# A minibinder against a Brevibacillus phosphatase/isomerase

A phenylalanine, sharing a short helical stretch with two prolines, lay at the heart of the binding site on the target, a putative bifunctional phosphatase/peptidyl-prolyl cis-trans isomerase from Brevibacillus. All structures and effects here were computed rather than measured, with effects based on how a structure prediction model rated the interface.

Target sequence: MPYKVIFFDMDGTLLNEQKQIPEDTRKALRQLRDSGIHTVIATGRSPFHVRKLAEDLEIETLVCFNGAYVEHKGEVVYSTPIDVHSIEKLYQLVMARNHALVYLSDDSFYATHEGNEMVNRAVSSILFDPPGMDAEVFRNKPIYQCWLHCAEGEEGVYEQDDTLQNVRFFRWHDVSLDVMPKDGSKAKGIEALLQHLTVDRSEAIAFGDGKNDIEMIQFVGMGVAMGNAHPDVFPHANYVTKHVDEGGISHALKELNILL

Starting binder, 86 residues: MTIEEILEIILEAANEVLSEDGLEPLSPEDKEALLDVTKRYENGEIKPFSELLTEYIDALESMDDLTEKQISRIMYRFHMKYREKN

Modelled complex:
């Protein structure tokens, strides 16, 4: 069997639109583990947001924060947090304004302000409890992502700052933007994991459905697009499988002679 | 596979998705856009096959009535039909 590691994106790949894992996918994951193949979650999400799902699926290897954090059996294998100077600058700009910052580390998230209204609105919209306050946590914990809380149209002071060129901003709420490393990618985290496992990229499969999966799909020896993938994914995949709700994962694995 | 078969497959995939959604088939203008892409692939202006797929996607995105999900379903169906004939 030429493949030793299989990477799975979450939304649209492991999870359907109802945020449920299809039963045939669960069965396929069990069969892969029984075969000795490493199964890996590769996600933009934090490790603390995916831990429960990973435990439910008995997946011990996580590529999180779009490749900036890689964990294998509880050990950190790769870590590229946001540089402290960028976070210091964000902190200073936020404190000079009626804005707020949330820091996302490996273990939890932390806010600059107690009970900030914008923070509460943004985290409620994604069904999270508000973070605890630790305004300077970045001085003693690695931070992989931030949420910047400002109203629409107020982001210019951050986007135009010459000292914030190592991060990129992406608005996801009328009062919040993602702040991420500019050059992070799932492919970089995957490469680091494969080096740690002494596995060649030609011995890896990746399943994805989104545009942020394209680099991962191109990087591995067998890139698989889900049938529900964004149209831009299809030209980059080696194989196109069925929809996530039509047995897409199990179908591809059988067609590739990995499962019977 | 002939170029006529490739064109037939993309038109068929598109019209099947439209029919499933209760919509009219591709207009003559939309068919012409897909024909133009297919002819450019035939004469070597578009290479390799992955670029043909990109150009089909671009053409479909320029059409007023197609959603991103419909384009995804069209390209998925194109892949399945293409695989069956190869």

Binder helix 3 lay across the target's P231 and P235. Helix 4 ran from the target's H230 past F234 to the loop holding Y239, V240 and K242. Each step was made on the best design so far and compared with it, and all substitutions were in the binder.

## 1. E68N/Y76V

E68N/Y76V, both in helix 4, was predicted to weaken binding greatly. N68 kept the hydrogen bond to the target's H230 but no longer packed against it. Y76 had covered the target's G227, V240 and K242, whereas valine reached G227 and F234, and neighboring contacts shifted. Losing the broad aromatic ring may have been costly, though the two effects could not be separated.

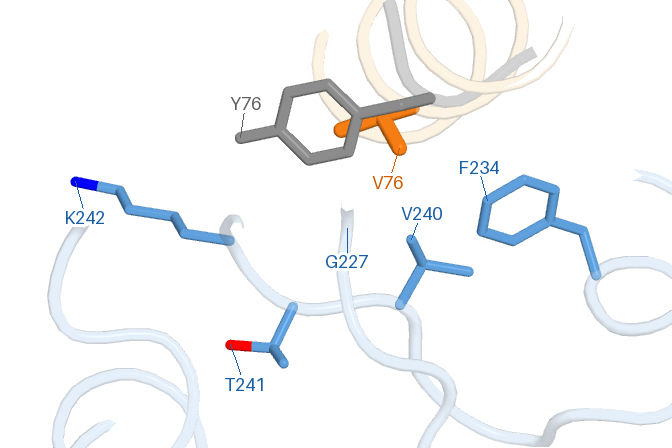
Y76V, with the old side chain gray, the new one orange, and target residues G227, F234, V240, T241 and K242 blue. These views use one predicted model apiece and draw its polar contacts as dashes; some don't hold up in repeat predictions, and the text doesn't count them.

## 2. S72M

With S72M, predicted affinity was far lower. In helix 4, the serine had hydrogen-bonded to the backbone of the target's A229 and rested against P231. The variant could not be placed reliably on the target. Methionine lacks a hydroxyl and is much longer, so it probably gave up that bond and crowded a close approach.

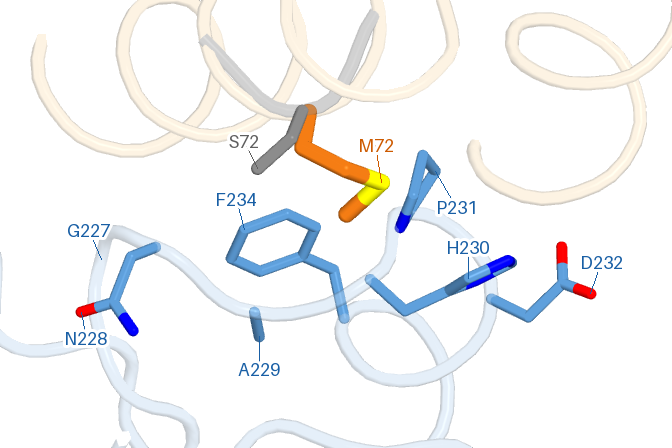
S72M overlaid on the earlier pose, near target residues A229, P231 and F234.

## 3. S50W/E68A

S50W/E68A sharply lowered predicted affinity. S50 in helix 3 had touched the target's P235, while E68 had hydrogen-bonded to H230 and leaned on P231. No dependable binding arrangement emerged. Tryptophan may have been too bulky, and an alanine side chain cannot hydrogen-bond, so either could have been responsible.

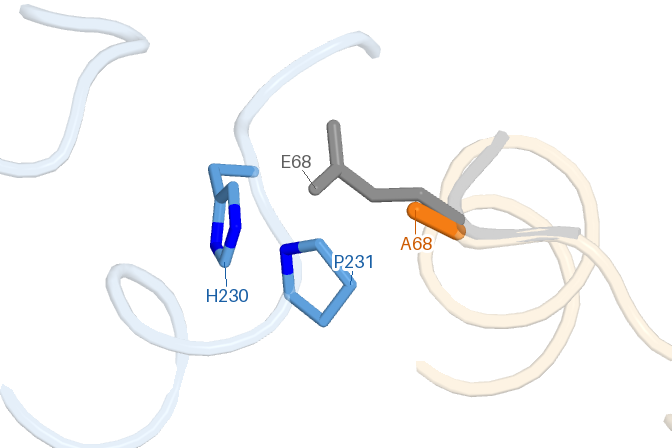
E68A superimposed on the earlier pose, beside target residues H230 and P231.

## 4. I57A/E68M

Binding was predicted to be much weaker with I57A/E68M. I57 in helix 3 had spanned the target's P231 and P235, which alanine is probably too short to do, and methionine is a poor replacement for E68 as a polar partner of H230. These remained inferences, since the variant's position was uncertain.

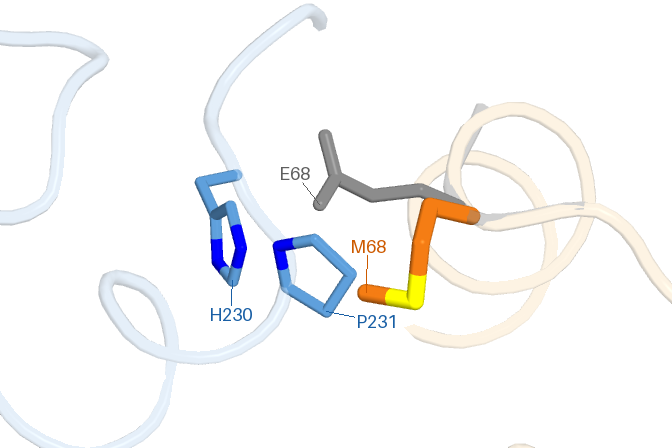
E68M laid over the earlier pose, with target residues H230 and P231.

## 5. T54E/S72D

T54E/S72D was predicted to weaken binding severely, and gave no trustworthy complex. T54 in helix 3 had only grazed the target's P235. Aspartate at position 72 would bring a charge close to the target's A229 backbone, where shedding water could be expensive. Both new acids might also have been repelled by the target's D232.

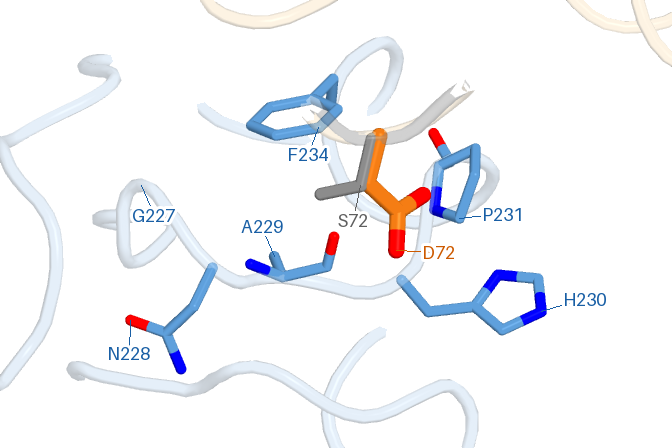
S72D overlaid on the earlier pose, near target residues A229, H230 and P231.

## 6. L53I/S72L

Predicted affinity fell steeply with L53I/S72L, and the binder's placement was unresolved. L53 in helix 3 had sat against the target's P235, a fit that isoleucine's different branching could disturb. Leucine at position 72, like methionine, put nonpolar bulk in place of a small hydrogen-bonding group, making it a plausible cause.

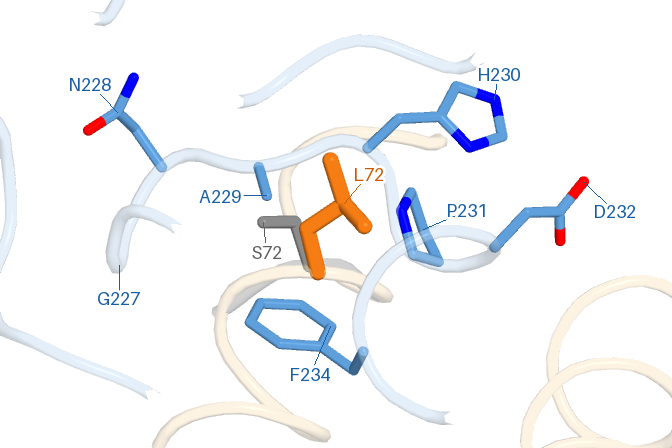
S72L superimposed on the earlier pose, among target residues A229, P231 and F234.

## 7. I57M/R83W

For I57M/R83W, predicted affinity was much lower. R83, near the end of helix 4, had lain against the target's Y239 and hydrogen-bonded to both Y239 and the V240 backbone. Tryptophan could hardly reproduce that pattern, and flexible methionine may have suited the target's prolines less well than I57. No reliable pose was available to distinguish the two.

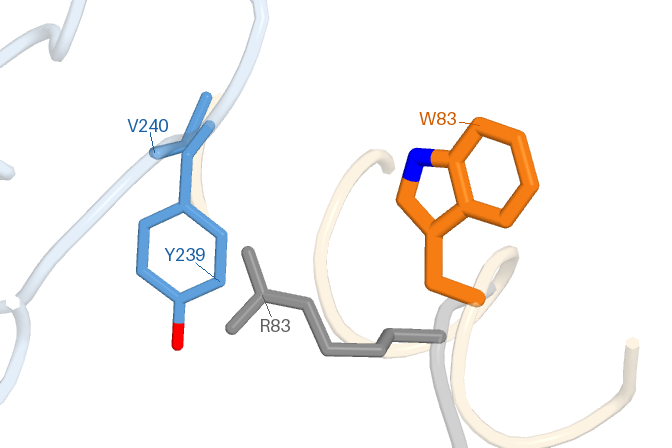
R83W laid over the earlier pose, beside target residues Y239 and V240.

## 8. S72D/R83I

S72D/R83I brought a large drop in predicted affinity, with no convincing docked structure. Both original side chains had hydrogen-bonded to the target's backbone, S72 at A229 and R83 at V240. Neither a charged aspartate nor isoleucine has a side-chain donor, so helix 4 may have lost its hold in both places.

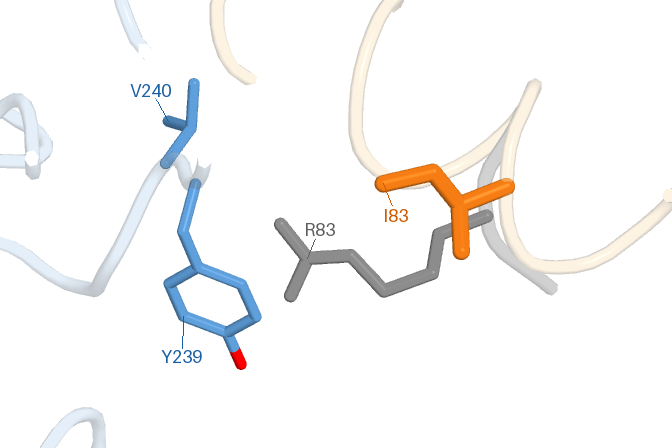
R83I overlaid on the earlier pose, with target residues Y239 and V240.

## 9. H79L

H79L was predicted to strengthen binding. Histidine and leucine at this helix 4 position both packed against the target's F234 and V240, so the gain probably came from the character of the contact. Leucine matches those nonpolar surfaces without burying polar nitrogens, and it also favors a helix. H79L was carried forward.

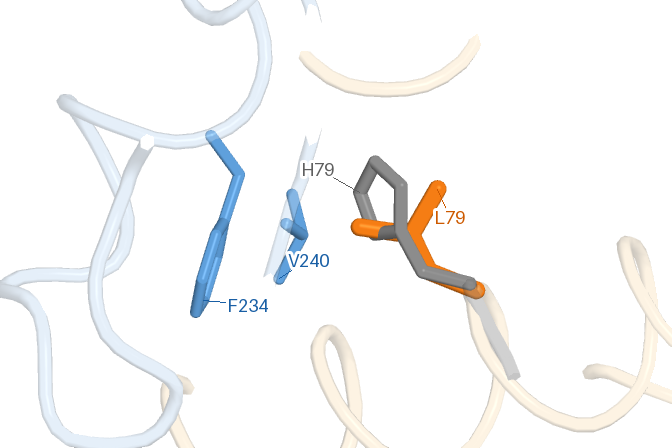
H79L beside target residues F234 and V240.

## 10. T54V/E68H

Adding T54V/E68H to the H79L design lowered predicted affinity. V54 settled against the target's P235, which threonine had only brushed. H68 kept glutamate's hydrogen bond to the target's H230 and its packing with H230 and P231. The contacts did not explain the decline.

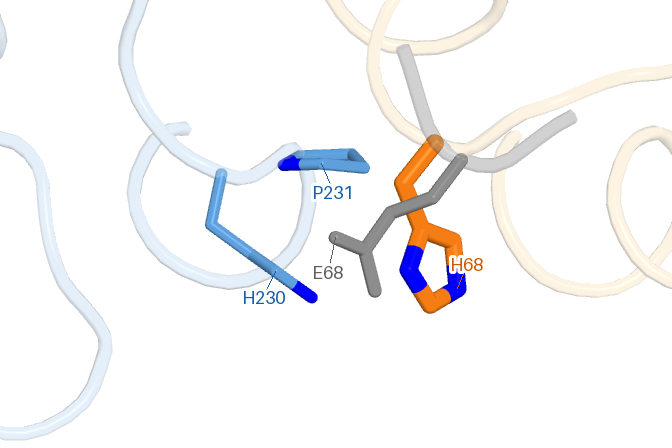
E68H next to target residues H230 and P231.

## 11. S50Y/S72L

S50Y/S72L was predicted to weaken binding greatly, leaving the bound arrangement in doubt. Each substitution enlarged a serine that had sat against a target proline, S50 at P235 and S72 at P231. Crowding and loss of the bond to the target's A229 were likely reasons, in line with the other position 72 variants.

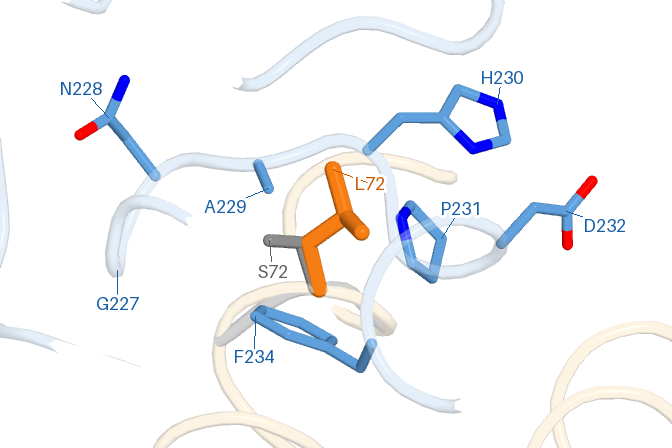
S72L laid over the earlier pose, near target residues A229, H230 and P231.

## 12. M75V

M75V left predicted affinity about the same. Valine, like methionine, contacted the target's F234 from helix 4, suggesting some tolerance for nonpolar side chains of different shape. The best design so far kept M75.

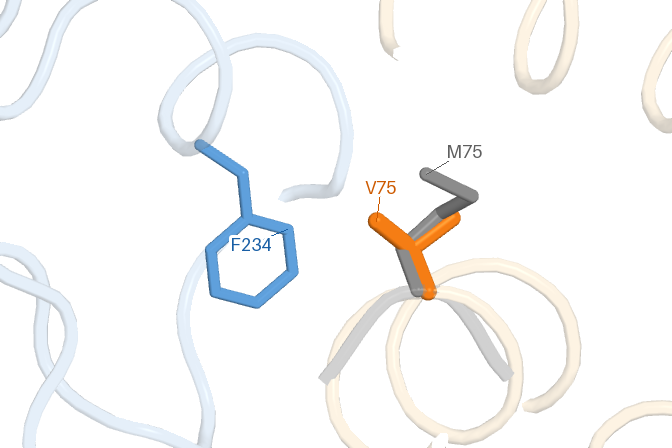
M75V beside target residue F234.

## 13. I57L

With I57L, predicted affinity was far lower. Isoleucine had bridged the target's P231 and P235, whereas leucine met P231 and D232. Moving the branch point thus traded a nonpolar proline ring for a charged neighbor, which suggested that shape mattered here even at equal size.

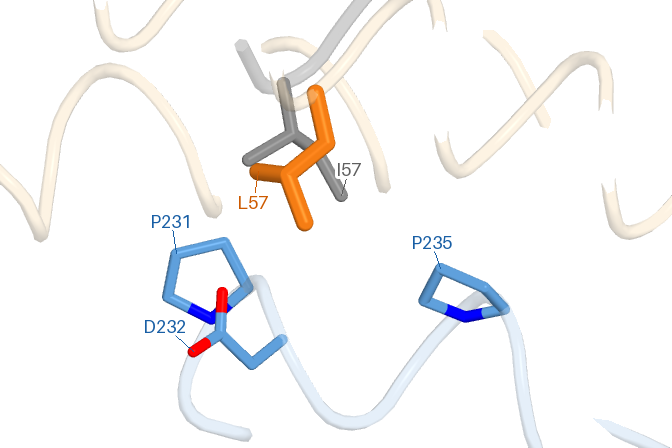
I57L with target residues P231, D232 and P235.

## 14. A14V/L79A

A14V/L79A was predicted to make binding much weaker. Position 14 in helix 1 had no persistent target contact before or after. A79 still touched the target's V240 but fell short of F234. Uncovering that ring was the more direct explanation, although V14 could have disturbed the binder's own fold.

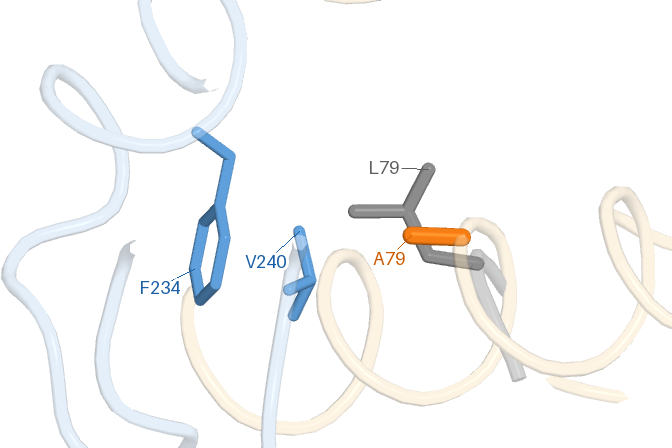
L79A near target residues F234 and V240.

## 15. I3A/E61R

Predicted affinity was higher with I3A/E61R. E61 in helix 3 had held a negative charge near the target's D232, and arginine turned that repulsion into a salt bridge. E68 stopped packing against the target's H230 and P231 but kept its hydrogen bond. Position 3 in helix 1 made no lasting target contact in either form, so the charge reversal was the likelier cause, though it was never tested alone. Both substitutions were carried forward.

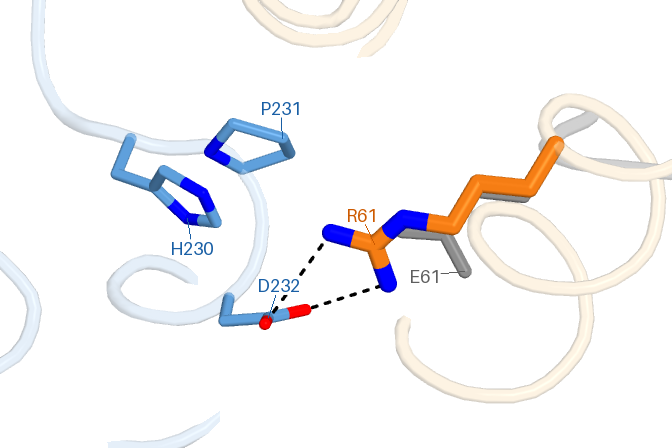
E61R with target residues H230, P231 and D232.

## 16. T54N

T54N made essentially no difference to predicted affinity. Asparagine rested against the target's P235, where threonine had made only glancing contact, but a polar amide may gain little from a proline ring. The best design so far retained T54.

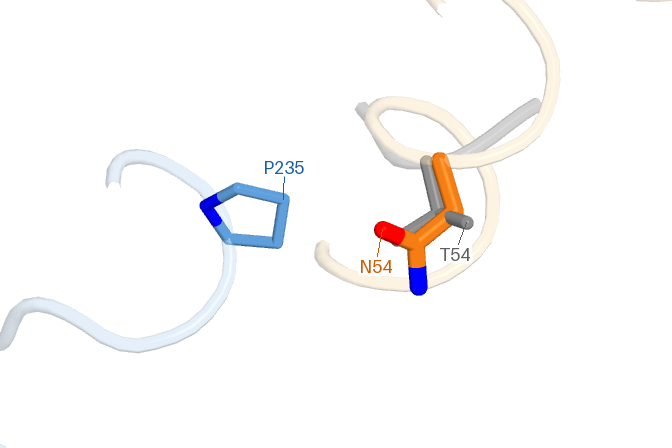
T54N beside target residue P235.

## The final design

The best design overall was I3A/E61R/H79L, with a confidently modelled interface and much higher predicted affinity than the start.

Final sequence: MTAEEILEIILEAANEVLSEDGLEPLSPEDKEALLDVTKRYENGEIKPFSELLTEYIDALRSMDDLTEKQISRIMYRFLMKYREKN

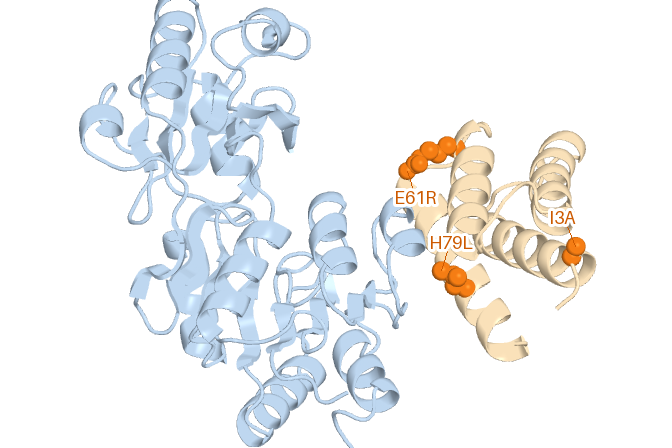
The whole final complex, with the target pale blue, the binder pale orange and the side chains changed by I3A/E61R/H79L as orange spheres.

## What this target wants from a binder

The predictions favored nonpolar cover for the target's F234 and nearby prolines: leucine at binder position 79, methionine or valine at 75, and isoleucine rather than leucine at 57, supported by L53 and I71. They also appeared to favor a positive charge over an acid at 61, facing the target's D232.

Around this core, the favored design kept a small hydrogen-bonding serine at 72 against the target's A229 backbone, and every variant with a larger or charged residue there had far lower predicted affinity. It also paired binder E68 with target H230, Y76 with V240 and K242, and R83 with Y239 and V240, although these positions were only changed alongside others. The salt bridge from binder K69 to target E17 went untested.

Extra contact at position 54 brought no predicted gain. Chiefly, the predictions argued against bulk at 72 and reshaping at 57 and, less directly, against large aromatics at 50 or small side chains at 76 and 79.